Antibody mutations at a strand surface of a FixG domain

A glutamate, lying between a methionine and a tyrosine on one face of a strand, marks this site on the FixG C-terminal immunoglobulin-like domain-containing protein from Bacillota. The binder is an antibody Fv. All structures and effects on binding described here are inferred by computation, and none is an experimental observation.

Target sequence: MKKKRRRISGTGRTTLSPVDGGKTGKIQPVLQYQKPFSRPGSLTELFLLLKNNTSRRVEGWLTITPPPRWGIEPGKRLMIAIRPGGTIMAEFYLATPDLPGPGPHLLQITVTERNDLLAEAAFDLRAGLLFPVDG

Starting Fv: VH: QVQLVQSGAEVKKPGSSVKVSCEASGVTFFNSYISWVRQAPGQGLEWMGGIDLDNGKTNYAQKFQGRVTITADGLTSTVYMELSRLRSEDTAVYFCARQNLYIPDLDGPGVIWGQGTMVTVSA VL: DIQMTQSPSSLSASVGDRVTITCRASQSIFSQLNWYQQKPGKAPSLLIFSASFLDSGVPSRFSGSGSGTDFTLTISSLQPEDFATYYCQQRRNYPWTFGQGTKVEIK

Folding the sequences together gives this model.
Amino acid sequence: MKKKRRRISGTGRTTLSPVDGGKTGKIQPVLQYQKPFSRPGSLTELFLLLKNNTSRRVEGWLTITPPPRWGIEPGKRLMIAIRPGGTIMAEFYLATPDLPGPGPHLLQITVTERNDLLAEAAFDLRAGLLFPVDG
Amino acid sequence: QVQLVQSGAEVKKPGSSVKVSCEASGVTFFNSYISWVRQAPGQGLEWMGGIDLDNGKTNYAQKFQGRVTITADGLTSTVYMELSRLRSEDTAVYFCARQNLYIPDLDGPGVIWGQGTMVTVSA
Amino acid sequence: DIQMTQSPSSLSASVGDRVTITCRASQSIFSQLNWYQQKPGKAPSLLIFSASFLDSGVPSRFSGSGSGTDFTLTISSLQPEDFATYYCQQRRNYPWTFGQGTKVEIK
Repeated sequence: MKKKRRRISGTGRTTLSPVDGGKTGKIQPVLQYQKPFSRPGSLTELFLLLKNNTSRRVEGWLTITPPPRWGIEPGKRLMIAIRPGGTIMAEFYLATPDLPGPGPHLLQITVTERNDLLAEAAFDLRAGLLFPVDG
Repeated sequence: QVQLVQSGAEVKKPGSSVKVSCEASGVTFFNSYISWVRQAPGQGLEWMGGIDLDNGKTNYAQKFQGRVTITADGLTSTVYMELSRLRSEDTAVYFCARQNLYIPDLDGPGVIWGQGTMVTVSA
Repeated sequence: DIQMTQSPSSLSASVGDRVTITCRASQSIFSQLNWYQQKPGKAPSLLIFSASFLDSGVPSRFSGSGSGTDFTLTISSLQPEDFATYYCQQRRNYPWTFGQGTKVEIK
């Protein structure tokens, strides 16, 4: 008897939620990645999902602030639009410095619409996600 | 509603040029990229080039560099692809396609295609 | 330029079969890979974007996986309407090259 193999999602993405103090009531941010950084100075792809929990269209700006001296591509500030109850996914890359240092490595984001702050959150990019810290 | 409508079929002689239009109704110019993709009869898809509608920057596949020009007219929301020095090998259906460059909308179509424009190059 | 190699070039399968199509990039494209379905006489339609995200309205029997250089499109239970040619496309670097296509024929 041949048993059909149940299909498994091939995404393999790891999800990070914002650290304490995230303000996710109107726009809910979630960060995802498939592969951690392979080595110091390397690049990895990240996905920032933004869910619009309001009943109206949001048109505004996403600002992504990497830790000091880290690289970001395509840029720090992107124009966005999110339909009511909808989700967008900002695709971007981070590059570590060669020596990222011991401090917390926070990726900070805000979503603003005109003068209104709709989201403010931070994600901890722990050294373990960058590269193994044990010997 | 985003919709791409292309100009009609063309019959051209070798050595001439063709200019295909792609009218992009409902497209906002931020975060939008328009690609031109062709398909010769019985063949696969071939990316020719495209234009970033945010900043007007073009990119061309090396095979078409020097023969293809892609432009956009913001007043009419129309993108054009012009291919010069036509040869019989350029006989193909030419498609325009629009996608978000950096920020996909997970609740809408990720890539929208025009209906295609047949260009026939014959003596 | 990044070369995209699809395998197989064509295949025949029965309704209900699990179909797997692979795409290999000549250098890392991270997850910047789209899968398209094209039926004769029609424009292509997007199935999968960013390697693993199902486009709106695409049946759940389609799935995509992979990152880096090796990618897979899977149809878990082939249906008669899945007779088509499938293409991968990378969009990491210009030119945004396509694979050569995989024709799926229903027996």

Numbering is sequential along each chain shown. The glutamate is target E91, which initially meets light-chain S50 and R91. The heavy-chain CDR-H3 loop runs alongside it, with Y102, P104 and L106 pairing backbone to backbone with target E91, M89 and T87, while heavy-chain D105 forms a salt bridge with target R83. Light-chain CDR-L1 lies over target E45 and Y93, and CDR-L2 reaches target R13. The starting Fv serves as the initial running best.

1. Heavy-chain F30→Y + light-chain F30→R is predicted to be deleterious. In CDR-H1, the phenylalanine rests against target M79 and I80; the tyrosine contacts M79 and A81 and hydrogen-bonds to the M79 backbone. In CDR-L1, arginine retains target Y93 but trades L43 and E45 for a salt bridge with E73. The bridge from light-chain R91 to target E91 also disappears. The new polar contacts may not repay these losses, although neither mutation can be blamed individually.

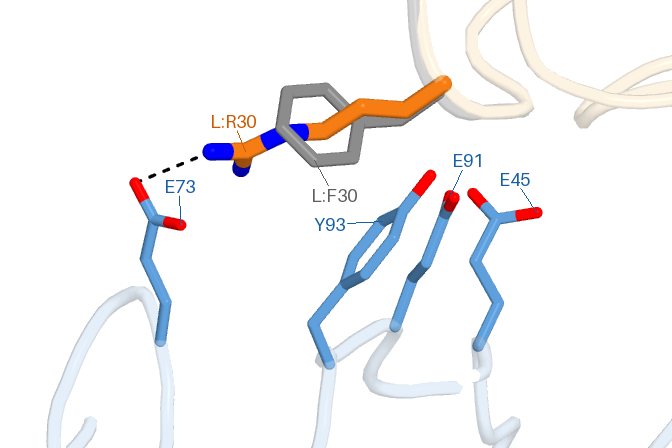
Light-chain F30→R near target E45, E73, E91 and Y93, with the old binder laid onto the new pose (old side chain gray, new orange, target residues blue). Here and below, any dashes link polar atoms that lie close in one sampled model; the description keeps to bonds found in a majority of the models.

2. With light-chain S50→A, predicted affinity decreases. This CDR-L2 serine hydrogen-bonds to target E91, whereas alanine only grazes F47, M89 and E91. The salt bridge from light-chain R91 is lost too, suggesting that the hydroxyl both satisfies the target carboxylate and helps position it for other partners.

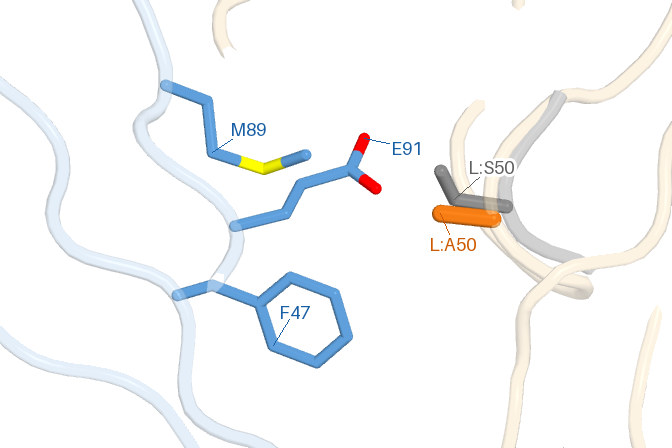
Light-chain S50→A with target F47, M89 and E91.

3. The light-chain mutant F53→Y + R91→Y + Y94→F is computed to be unfavorable. In CDR-L2, the new tyrosine preserves the ring's contacts with target R13 and M89 and adds hydrogen bonds to target R13 and Q32. In CDR-L3, position 91 exchanges its salt bridge to target E91 for a hydrogen bond, while position 94 has no persistent contact in either form. The pose shifts, and heavy-chain D107 leaves target R83. Losing a positive charge beside the glutamate is a possible cause, but it is not tested alone.

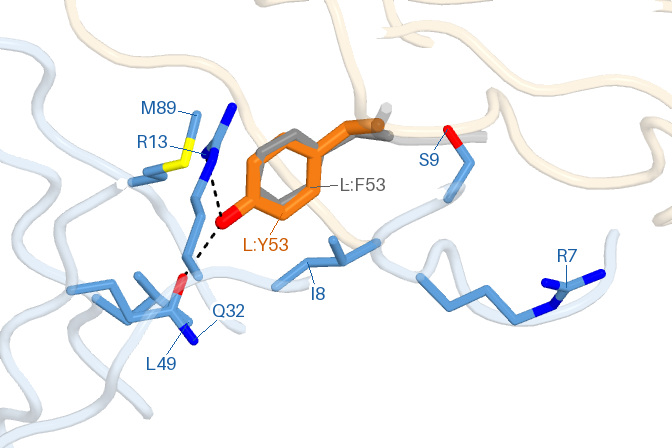
Light-chain F53→Y among target R7, I8, S9, R13, Q32, L49 and M89.

4. The light-chain mutant Q32→R + F53→Y + R91→Y is computed to be favorable and becomes the running best. The CDR-L1 glutamine offers a hydrogen bond to target E45; arginine forms salt bridges with E45 and E91, and lies against and hydrogen-bonds to Y93. Light-chain Y53 keeps the contacts with target R13 and M89 and bonds to target Q32, while light-chain Y91 only brushes E91. Light-chain S50 also replaces S52 as a partner of target R13. Comparison with mutant 3 suggests that a positive charge spanning the glutamates makes the difference, though the two mutants also differ at light-chain position 94.

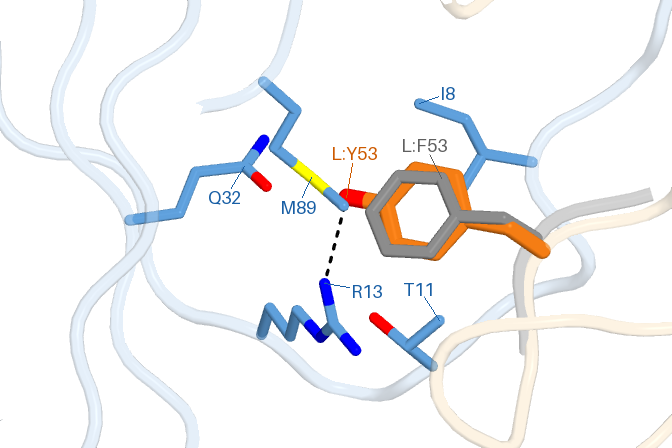
Light-chain F53→Y among target I8, T11, R13, Q32 and M89.

5. Light-chain L54→I is predicted to be neutral and is not carried forward. The CDR-L2 leucine makes only glancing contact with target R7, and isoleucine has no lasting partner. An exchange of similar hydrophobic side chains at the rim probably leaves the interface undisturbed.

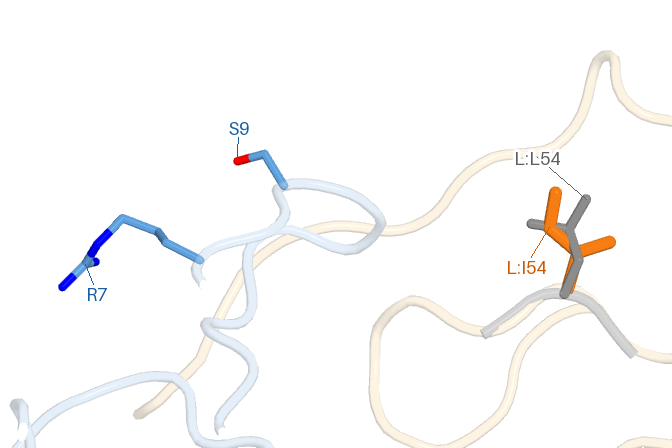
Light-chain L54→I beside target R7 and S9.

6. For light-chain S50→E, predicted affinity decreases sharply. In the running best, the serine hydrogen-bonds to target R13 and E91. The mutant yields no reliable pose, so its contacts are unknown, but a longer, negative side chain would plausibly crowd this spot and repel E91. Together with the alanine result, this points to a need for a small hydrogen-bond donor.

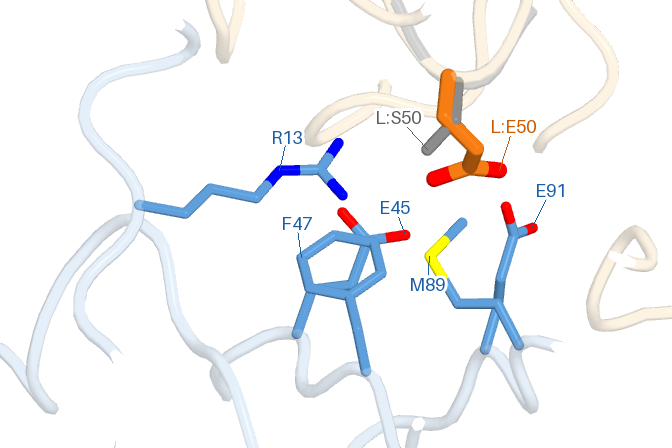
Light-chain S50→E laid onto the earlier design's pose, with target R13, E45, F47, M89 and E91.

7. Light-chain R32→N is predicted to be strongly deleterious. The arginine ties together target E45, E91 and Y93, and with asparagine the Fv can no longer be placed with confidence. Asparagine can hydrogen-bond, but it probably lacks the reach and charge needed here, especially now that light-chain position 91 is uncharged.

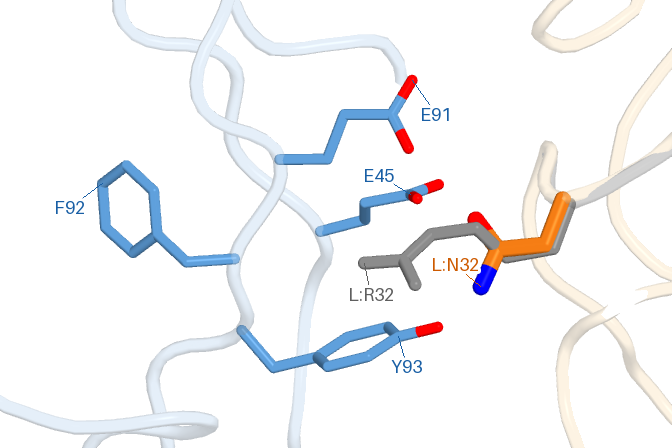
Light-chain R32→N laid onto the earlier design's pose, with target E45, E91, F92 and Y93.

8. Heavy-chain Y102→R + D105→K + light-chain R92→S is computed to be highly unfavorable. The mutations remove the ring that rests on target P74, reverse the charge facing target R83, and shorten a CDR-L3 side chain that lies against and hydrogen-bonds to target Y93. No dependable pose emerges. Repulsion between the lysine and R83 is a reasonable suspicion, but any of the three changes could contribute.

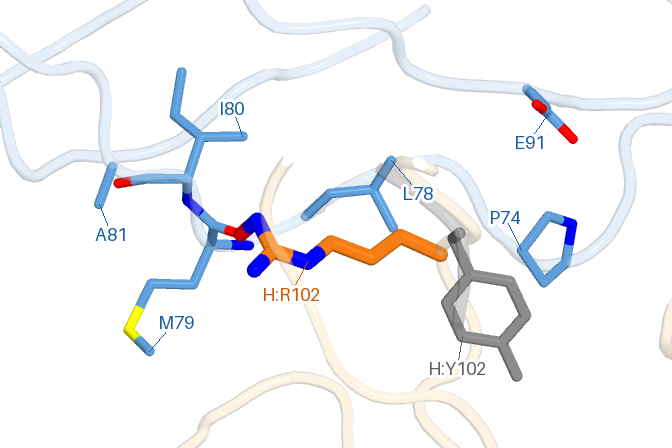
Heavy-chain Y102→R with target P74, L78, M79, I80, A81 and E91.

9. Light-chain R32→T brings a large decrease in predicted affinity. The binding mode again becomes uncertain without the arginine's links to target E45, E91 and Y93. Threonine is short and neutral like asparagine, and their agreement supports the inference that polarity alone is insufficient at this position.

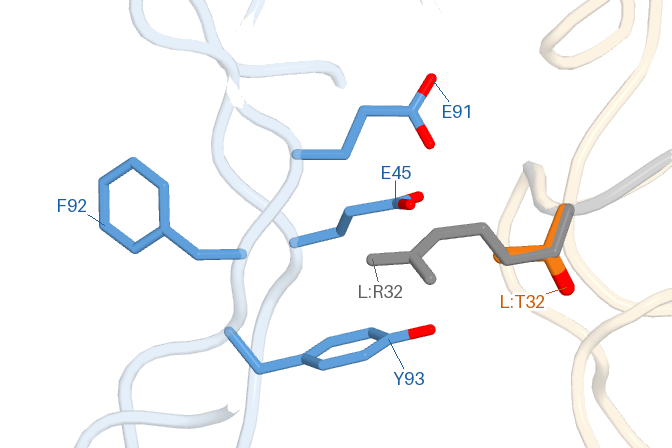
Light-chain R32→T laid onto the earlier design's pose, with target E45, E91, F92 and Y93.

10. Heavy-chain L106→Y is predicted to be severely deleterious. This CDR-H3 leucine pairs with the backbone of target T87 while its side chain nestles against T87 and M89. Tyrosine could in principle keep the backbone bond, yet the mutant has no trustworthy pose. Its long, rigid ring may fit poorly enough to disturb the pairing of loop and strand.

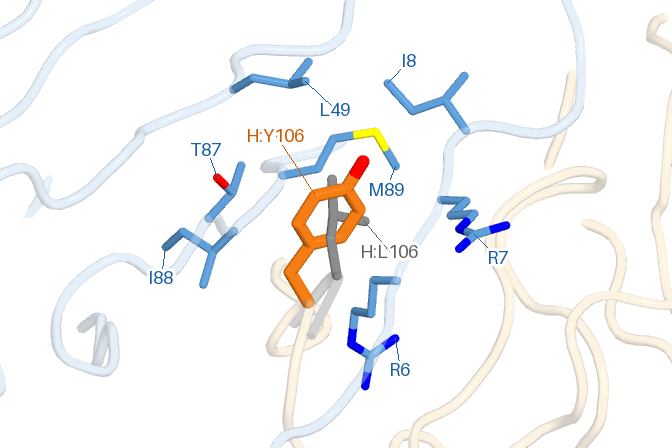
Heavy-chain L106→Y with target R6, R7, I8, L49, T87, I88 and M89.

11. With heavy-chain F30→W + D107→F, predicted affinity decreases steeply. The original CDR-H1 ring covers target M79, I80 and A81, and the CDR-H3 aspartate sits against target R83 and G86 while hydrogen-bonding to the T87 backbone. The mutant's placement is unresolved. Phenylalanine cannot reproduce the aspartate's hydrogen bonding, and tryptophan may be too bulky, but the effects cannot be separated.

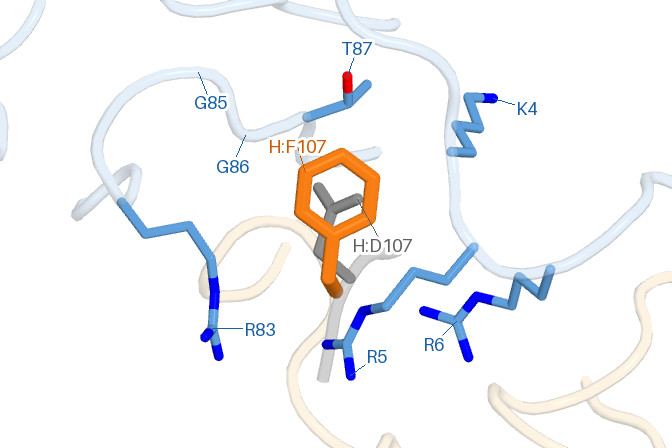
Heavy-chain D107→F laid onto the earlier design's pose, with target K4, R5, R6, R83, G85, G86 and T87.

12. Heavy-chain D105→L + light-chain F49→E + R92→Y is computed to be very unfavorable. Leucine cannot maintain the salt bridge with target R83, glutamate puts a charge where a framework ring skims target M89, and tyrosine replaces the arginine engaging target Y93. No credible pose remains. Each change offers a possible explanation, and none is isolated.

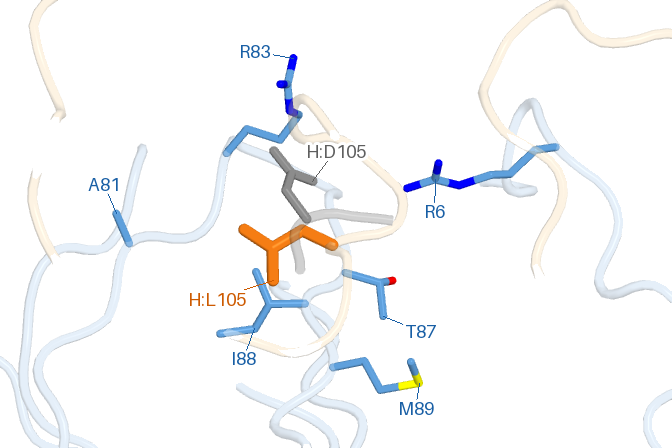
Heavy-chain D105→L laid onto the earlier design's pose, with target R6, A81, R83, T87, I88 and M89.

13. Heavy-chain G110→N is predicted to be beneficial, and the running best now includes it. Neither residue at this CDR-H3 position contacts the target consistently. Elsewhere, heavy-chain G108 gains a backbone hydrogen bond to target R83, and heavy-chain N31 loses its bond to the target M79 backbone. These contacts do not readily explain the gain; replacing a flexible glycine may help set the loop's shape.

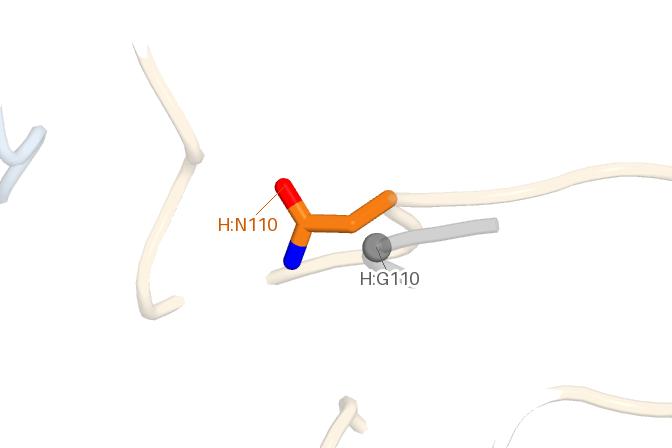
Heavy-chain G110→N, with no target residue close enough to be drawn.

14. Heavy-chain D105→E + light-chain R32→D + Y53→R causes a major decrease in predicted affinity. The mutations lengthen the acid paired with target R83, place a negative charge between target E45 and E91, and replace the ring on target R13 and M89 with a positive side chain. The pose is too uncertain to interpret. Charge reversal at position 32 is a likely contributor, given mutants 7 and 9, so little can be concluded about the other two changes.

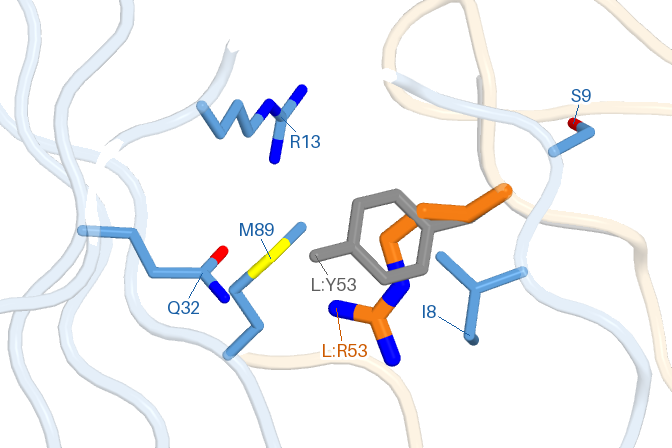
Light-chain Y53→R laid onto the earlier design's pose, with target I8, S9, R13, Q32 and M89.

15. With heavy-chain F30→S + P104→K, predicted affinity increases, and both mutations enter the running best. Serine gives up the CDR-H1 ring's contacts with target E59, M79, I80 and A81. In CDR-H3, lysine retains the proline's backbone bond to target M89 and its packing against M89 and E91, and adds a salt bridge with E91. Heavy-chain Y102 and I103 gain contacts with target L78 and I80, respectively, although the bond from heavy-chain G108 to target R83 is lost. The new charge pair is an attractive explanation, but the smaller residue 30 may also let CDR-H3 settle closer.

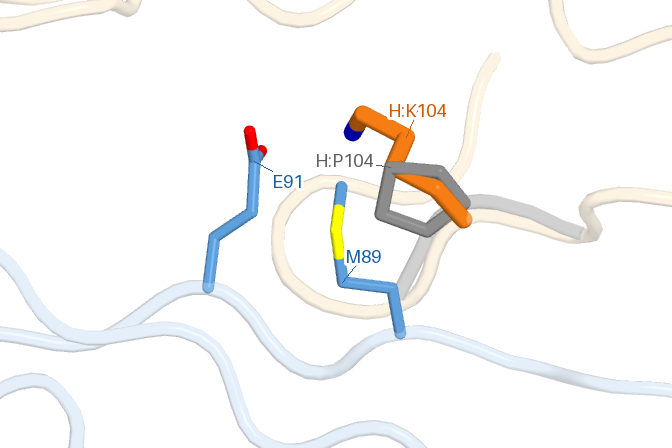
Heavy-chain P104→K with target M89 and E91.

16. Light-chain S31→N is predicted to be neutral, leaving the running best unchanged. Like the CDR-L1 serine, asparagine hydrogen-bonds to target E45 through backbone and side chain and touches target F47. Light-chain R32 exchanges its salt bridge with target E91 for a bond to that residue's backbone and packs against E45, so small adjustments may offset one another.

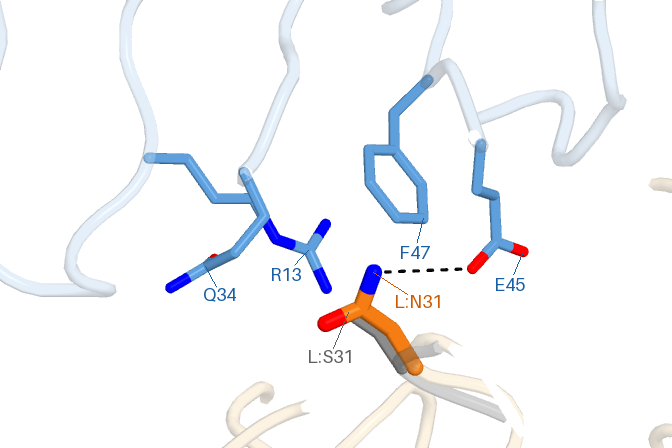
Light-chain S31→N with target R13, Q34, E45 and F47.

The best design overall is mutant 15, which carries heavy-chain F30→S + P104→K + G110→N and light-chain Q32→R + F53→Y + R91→Y. It is predicted to bind far better than the starting Fv, and its interface is modelled with confidence.

Final Fv: VH: QVQLVQSGAEVKKPGSSVKVSCEASGVTFSNSYISWVRQAPGQGLEWMGGIDLDNGKTNYAQKFQGRVTITADGLTSTVYMELSRLRSEDTAVYFCARQNLYIKDLDGPNVIWGQGTMVTVSA VL: DIQMTQSPSSLSASVGDRVTITCRASQSIFSRLNWYQQKPGKAPSLLIFSASYLDSGVPSRFSGSGSGTDFTLTISSLQPEDFATYYCQQYRNYPWTFGQGTKVEIK

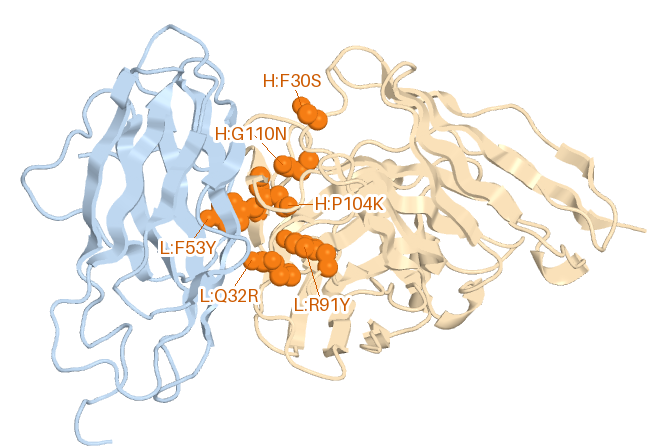
The whole final complex, with the target pale blue, the binder pale orange and side chains that differ from the start as orange spheres.

The predictions favor a binder that surrounds target E91 and E45 with positive charges and hydrogen-bond donors. The clearest preferences are a long cationic side chain at light-chain 32 and a small hydroxyl at light-chain 50. Lysine at heavy-chain 104 and tyrosine at light-chain 91 complete the group around E91, though neither is tested alone, and light-chain 31 accepts serine or asparagine against E45.

They also favor keeping CDR-H3 paired with the target strand from T87 to E91, with leucine at heavy-chain 106 and asparagine at 110 away from the contact surface. The remaining support, less well isolated, comes from hydrophobic heavy-chain Y102 and I103 over target P74, L78, I80 and I88, aspartates at heavy-chain 105 and 107 beside target R83, light-chain F30 and R92 on target Y93, and light-chain Y53 across target R13 and M89. The ring at heavy-chain 30 appears dispensable, at least alongside K104. The predictions argue against acids facing the target glutamates, short neutral residues at light-chain 32, loss of the hydroxyl at light-chain 50, and a bulky ring at heavy-chain 106.